# Reading an antibody interface on a Lactobacillales protein

One glutamate stood out on a helix of the target, with six of the starting antibody's heavy-chain residues gathered around it. The target was a domain protein from Lactobacillales, possibly represented here by just one domain, and the binder was an antibody Fv. Every structure below was modelled, and every verdict on binding was a prediction drawn from those models, not a measurement.

Target sequence: MTTDVEKQDVTTVFWTNVEWHLENKGWTWRNAFGYQGSIYKQKQSNISLAKVQEVATKLGIDDYAILFEEIPEIREVSK

Starting Fv: VH: QVQLVQSGAEVKKPGASVKVSCKASGYTLLDYRIHWVRQAPGQGLEWMGYIYPLFNSTKYNEKFRGKATMTSDTSASTAYMELSSLRSDDTAVYYCARDSGTEPEMIYWGQGTTVTVSS VL: DIVMTQSPSTLSASVGDRVTITCKASQDNMNAIAWYQQKPGKAPKLLISDATNLQSGVPSRFSGSGSGTEFTLTISSLQPDDFATYFCQQDFSVKWTFGQGTKLEIK

The two are predicted to dock like this:
């Protein structure tokens, strides 16, 4: 039970969702966000509400809440 | 210690297929892209594509779409690239390489697999 | 596609020389440029990322510069270990493209 669930912090969740959308669009971090892309790709940048709006707009996302959806663990759970 | 170890050299006839393996150790294959890069004899480097297991995603250089098929088996920590309908101009060294996960620069490289296609 | 053009294709130099290799991109790439070194029979080795960032373990005699569409790899004092082929690569746009390479030979 305890080893089957790992919670992700909100900053990592946000930037990993952003990466999924970039991957889906075939964009690189630098292509999407210019020089700031090299910073965002580290997935540690603080996020403000203004930043969430800016990123959502760049990705063509109306419902910014999808960038905070929990990311399913793809790895098999060890037993 | 991140390491990529590729399968051995192959000699094939035109029309055959070849499947090159790239076994990863020292990290979790799921979390990183594996790129494939081709180098024909005496020529430069040519990016063929990558597989990104985390998102179950592949991207191909259109030149190799339909020629190359990239897959992975995360339980075996191994990425694969299959070349079909081999021709003599497919003779090259094929490298697998891992990026940093956040940057596309290829930091870790396999030793290369020589594929020779001749009658 | 972003086309990467290197010059020169071959460069002859002596130990101790300062050498410069140039890479021109067909369009602006926000400095998303990498440089690789490759010795015969070996896989390439990443030297520089983001046009100027020296990778860990790479000697400080290597440096990168440039912006816009023109980028440079410089070796300030050539050592015997530096005779190799050098490639630039853009990683701005998916479908990564390499320059054709510059072979650095002993004079």

Binder residues carry H: or L: for the heavy or light chain, target residues have no prefix, and numbering is sequential along each chain. The glutamate was E23, which with E19 faced CDR-H1 and CDR-H2. CDR-H3 met K41, and the light chain surrounded R30. Each variant was built on and compared with the baseline, the best design so far.

## 1. L:M30→V and L:A32→S

The predicted effect of L:M30→V with L:A32→S was about neutral, so the baseline stood. In CDR-L1, valine kept methionine's backbone hydrogen bond to R30 and its packing against R30, G34 and Y35, suggesting that a shorter nonpolar side chain sufficed. Serine only grazed R30, where alanine had packed, while L:D50 gained packing there.

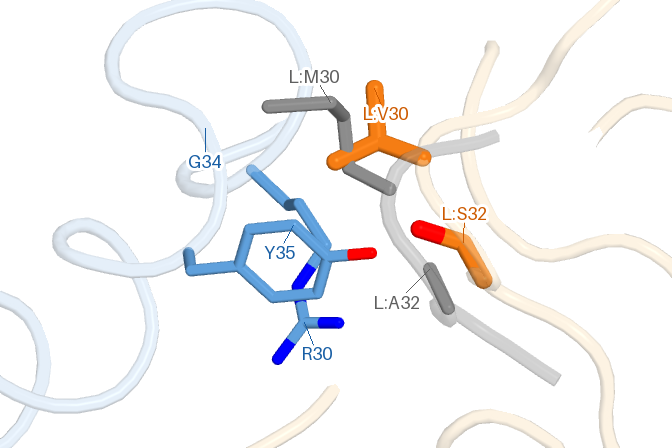
L:M30→V and L:A32→S beside R30, G34 and Y35, with old side chains gray, new ones orange and target residues blue. Each close-up shows one of several predicted models, with close polar atoms joined by dashes; the text follows the consensus of the predictions, so the two can differ.

## 2. H:F55→H

Once H:F55→H was introduced, the modelled interaction weakened, and the substitution was dropped. This CDR-H2 phenylalanine had rested against T16, E19, W20 and E23. The variant could not be placed reliably, so its contacts were unknown. A smaller, more polar ring probably covered that helical surface less well.

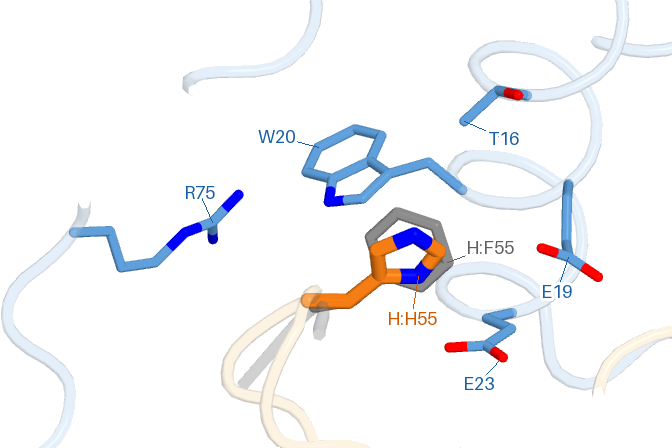
H:F55→H with T16, E19, W20 and E23.

## 3. L:D91→Q

For the L:D91→Q variant, predicted binding persisted essentially unchanged, as did the baseline. Both side chains only brushed T28 from CDR-L3. The pose shifted, however: L:F92 gained a backbone hydrogen bond to N31, while L:N31 lost its packing with Y35 and L:A32 with R30. These changes may have cancelled out.

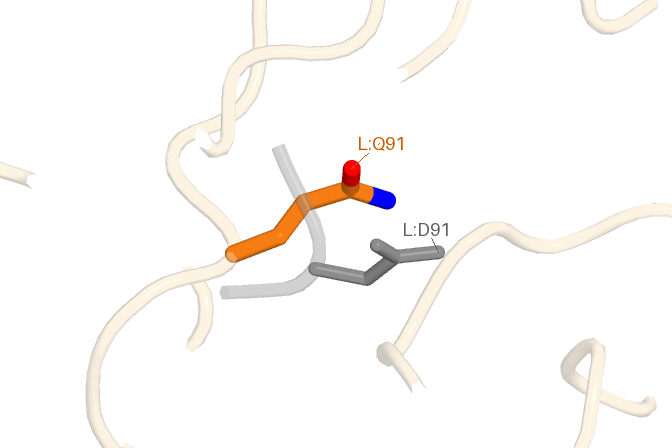
L:D91→Q, with no target residue near enough to draw.

## 4. L:D50→E

Compared with the baseline, L:D50→E produced equivalent computed binding and was not retained. The CDR-L2 aspartate had formed a salt bridge with R30. The longer glutamate kept it, added another with K41 and hydrogen-bonded to S38. The cost of desolvating and ordering a flexible, charged side chain may have offset those additions.

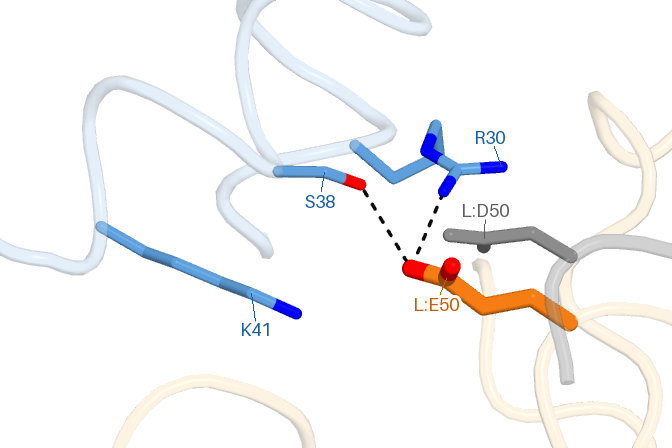
L:D50→E with R30, S38 and K41.

## 5. H:T102→A

H:T102→A made no clear difference to predicted complex formation, and threonine stayed. In CDR-H3, threonine had leaned on K41, while alanine lay against both K41 and W29. The hydroxyl therefore seemed dispensable.

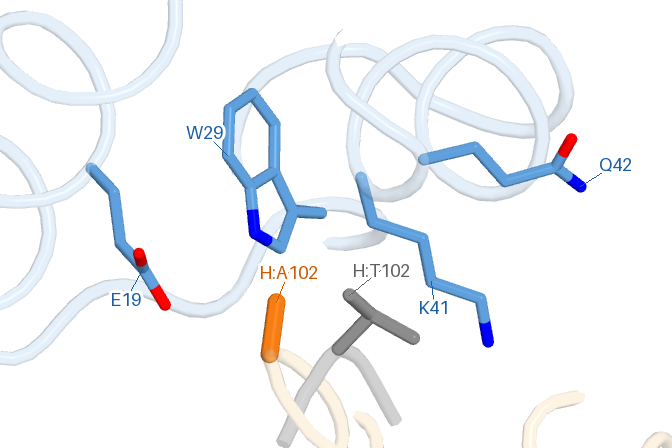
H:T102→A among E19, W29, K41 and Q42.

## 6. H:R33→Y

The H:R33→Y variant was predicted to be strongly affinity-reducing and was set aside. The CDR-H1 arginine had made salt bridges with E19 and E23, and tyrosine left the model without a dependable pose. A bulky neutral ring presumably could not replace a positive charge beside two carboxylates.

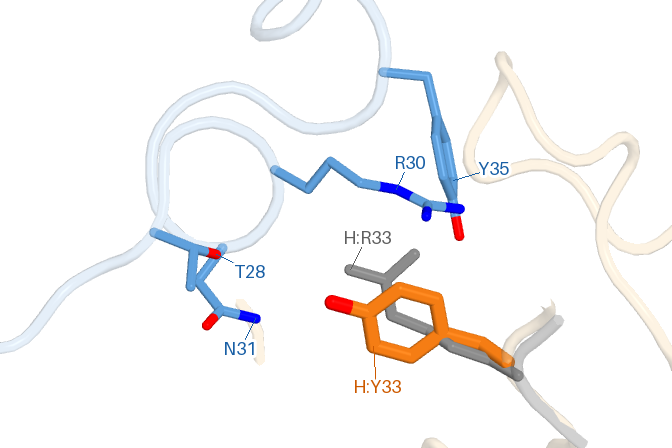
H:R33→Y with T28, R30, N31 and Y35, the old binder laid onto the new pose.

## 7. H:S57→D and L:M30→Q

The effect of H:S57→D with L:M30→Q was a large reduction in predicted binding, so neither was kept. The CDR-H2 serine had hydrogen-bonded to E23, and the methionine had covered R30, G34 and Y35. No trustworthy pose emerged afterward. Aspartate may have repelled E23, or glutamine may have been too polar for methionine's place, but the two effects could not be separated.

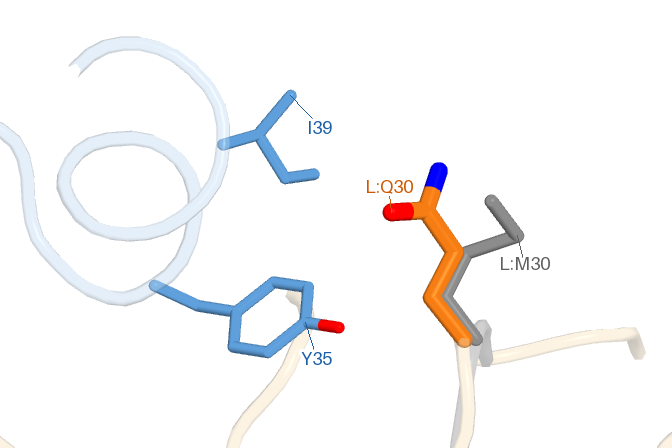
L:M30→Q with Y35 and I39, the old binder superimposed on the new pose.

## 8. H:F55→Y and L:V94→W

With H:F55→Y and L:V94→W in place, the modelled interaction held about steady, and the baseline remained. Tyrosine kept phenylalanine's packing with W20 and E23, though not with T16 or E19. In CDR-L3, valine had skimmed G26 and T28, and tryptophan skimmed only G26. H:Y52 lost its hydrogen bond to E19, and L:A32 its packing with R30. Alongside the histidine result, this suggested that H:55 favored a six-membered aromatic ring.

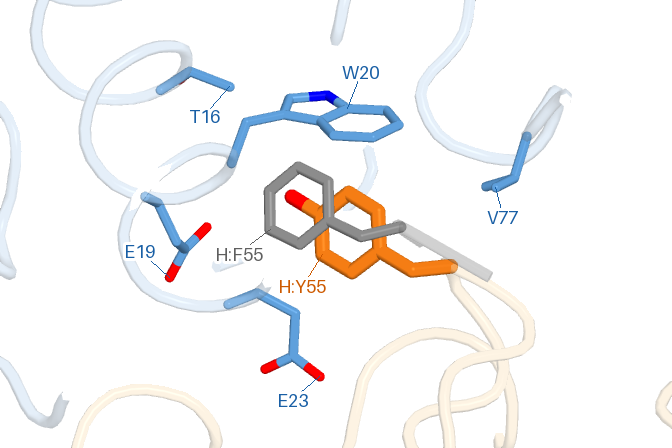
H:F55→Y beside T16, E19, W20 and E23.

## 9. H:T102→I and L:K95→S

For H:T102→I with L:K95→S, binding was expected to stay much the same, and neither was adopted. Isoleucine added S38 to threonine's contact with K41, while neither residue at L:95 in CDR-L3 engaged the target steadily. H:E103 gained a salt bridge with R30, perhaps balancing the packing that CDR-L1 lost at R30, G34 and Y35.

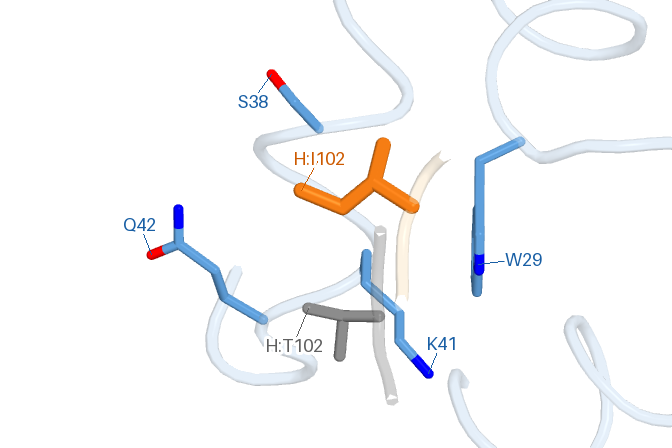
H:T102→I with W29, S38, K41 and Q42.

## 10. H:T28→N and H:G101→S

Together, H:T28→N and H:G101→S produced tighter predicted binding, and both entered the baseline. H:28, in CDR-H1, had no stable target contact before or after. In CDR-H3, glycine had lightly touched E19, whereas serine brushed K41 and Q42.

The larger changes were nearby. K41 exchanged its salt bridge with H:E103 for one with H:E105 and gained a hydrogen bond to the H:S100 backbone. Replacing a flexible glycine may have reorganized the loop, although neither substitution was tested alone.

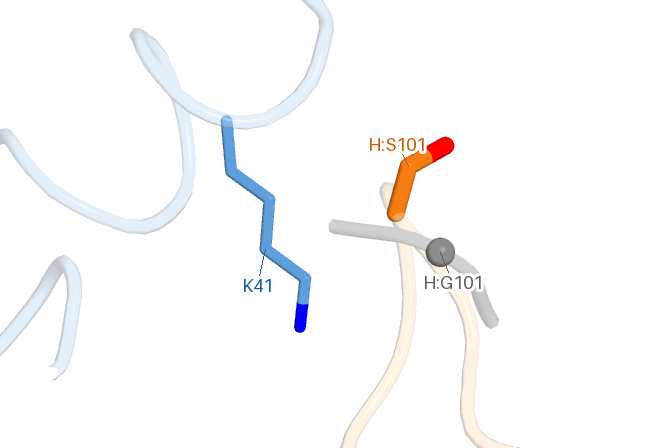
H:G101→S with K41, the old binder laid onto the new pose.

## 11. H:S57→R

H:S57→R had little consequence for computed complex formation, so serine stayed. Arginine gave up serine's hydrogen bond and packing with E23 and hydrogen-bonded to N24 instead. H:F55 gained contact with I74, but H:R33 sat near the likewise positive K41. The added charge made no salt bridge with E23, possibly because the long side chain overshot it.

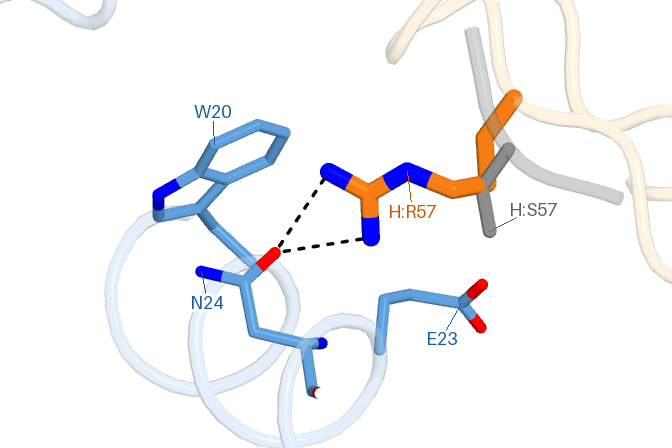
H:S57→R with W20, E23 and N24.

## 12. L:D91→Q

On the updated baseline, L:D91→Q was predicted to be affinity-enhancing and was carried forward. Glutamine, like aspartate, scarcely reached T28. Elsewhere, H:E103 gained a salt bridge with R30 and a hydrogen bond to S38, while L:N31 lost its packing with Y35. The same substitution had been neutral in variant 3, so its benefit appeared indirect, perhaps depending on the rearranged CDR-H3 contacts.

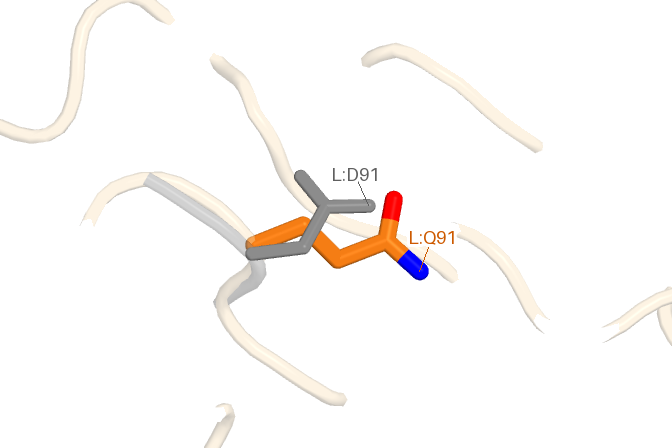
L:D91→Q, with no target residue within drawing range.

## 13. L:M30→D

Judged against the baseline, the effect of L:M30→D was a reduction in predicted binding, and methionine stayed. Aspartate kept the backbone hydrogen bond and packing with R30, adding a salt bridge there and a hydrogen bond to the Y35 backbone. However, packing with G34 and Y35 disappeared, as did the bond between H:E103 and S38. Nonpolar coverage seemed worth more here than extra polar contacts, consistent with the tolerated valine.

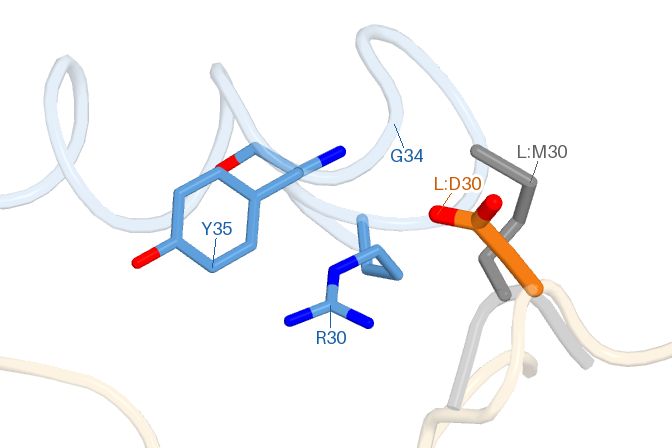
L:M30→D beside R30, G34 and Y35.

## 14. H:R33→K

Once H:R33→K was introduced, the modelled interaction strengthened, and lysine joined the baseline. By this stage arginine bridged only to E23 and lay close to the positive K41. Lysine made just glancing contact with E23. L:V94 replaced L:W96 against T28, and H:E103 lost its salt bridge with R30.

These contacts did not readily explain the gain. Lysine may have eased repulsion from K41 while preserving the positive charge that tyrosine had removed.

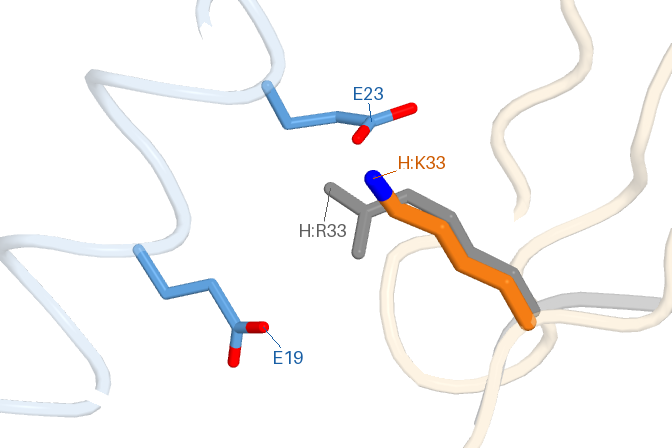
H:R33→K with E19 and E23.

## 15. H:D31→K and H:T102→Q

For H:D31→K with H:T102→Q, predicted binding remained about level, and neither was kept. H:31, in CDR-H1, made no lasting target contact with either charge. Glutamine settled against Q42, which threonine had only grazed, but again extra contact from H:102 brought no evident benefit.

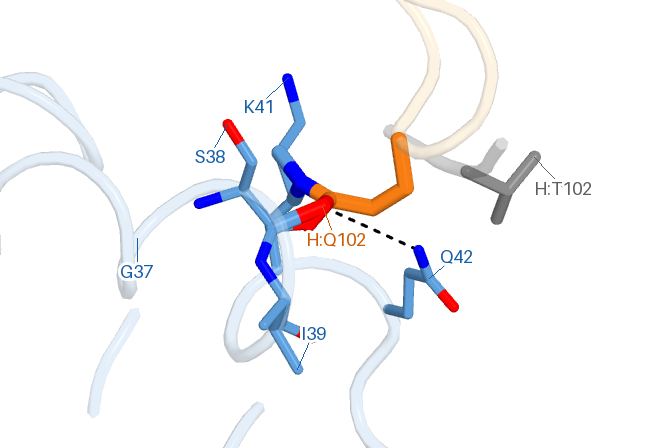
H:T102→Q with S38, K41 and Q42.

## The final design and what the target favored

The best design was variant 14, carrying H:T28→N, H:R33→K, H:G101→S and L:D91→Q. It was predicted to bind far better than the start, with a confidently modelled interface.

Final Fv: VH: QVQLVQSGAEVKKPGASVKVSCKASGYNLLDYKIHWVRQAPGQGLEWMGYIYPLFNSTKYNEKFRGKATMTSDTSASTAYMELSSLRSDDTAVYYCARDSSTEPEMIYWGQGTTVTVSS VL: DIVMTQSPSTLSASVGDRVTITCKASQDNMNAIAWYQQKPGKAPKLLISDATNLQSGVPSRFSGSGSGTEFTLTISSLQPDDFATYFCQQQFSVKWTFGQGTKLEIK

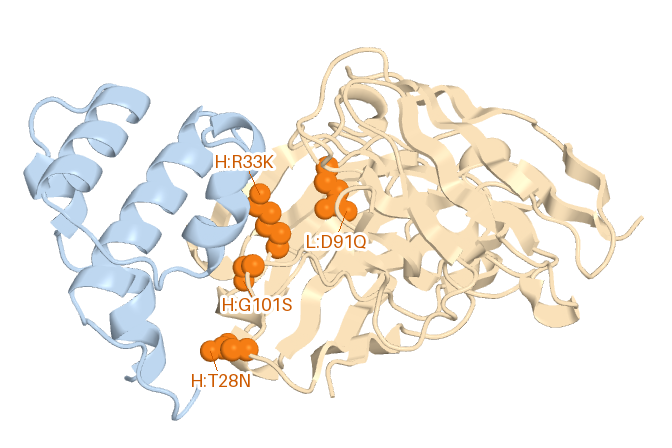
The whole final complex, with the target pale blue, the binder pale orange and side chains that differ from the start as orange spheres.

Around E19 and E23, the predictions favored aromatic rings and hydrogen-bond donors. H:Y50, H:S57 and the positive H:K59 engaged E23, H:Y52 bonded to E19, H:F55 covered T16 and W20 as well, and H:L54 met I74. H:33 did best with lysine.

Around R30 and K41, they favored acidic partners at L:50 and H:105, bordered by nonpolar side chains: L:M30 against G34 and Y35, L:F92 against R30 and N31, and L:V94 against G26, W27 and T28. Serine at H:101, tested only with H:N28, and glutamine at L:91 on that background appeared to help indirectly. H:102 tolerated varied side chains.

The predictions argued against tyrosine at H:33, histidine at H:55, aspartate at L:30, and pairing aspartate at H:57 with glutamine at L:30.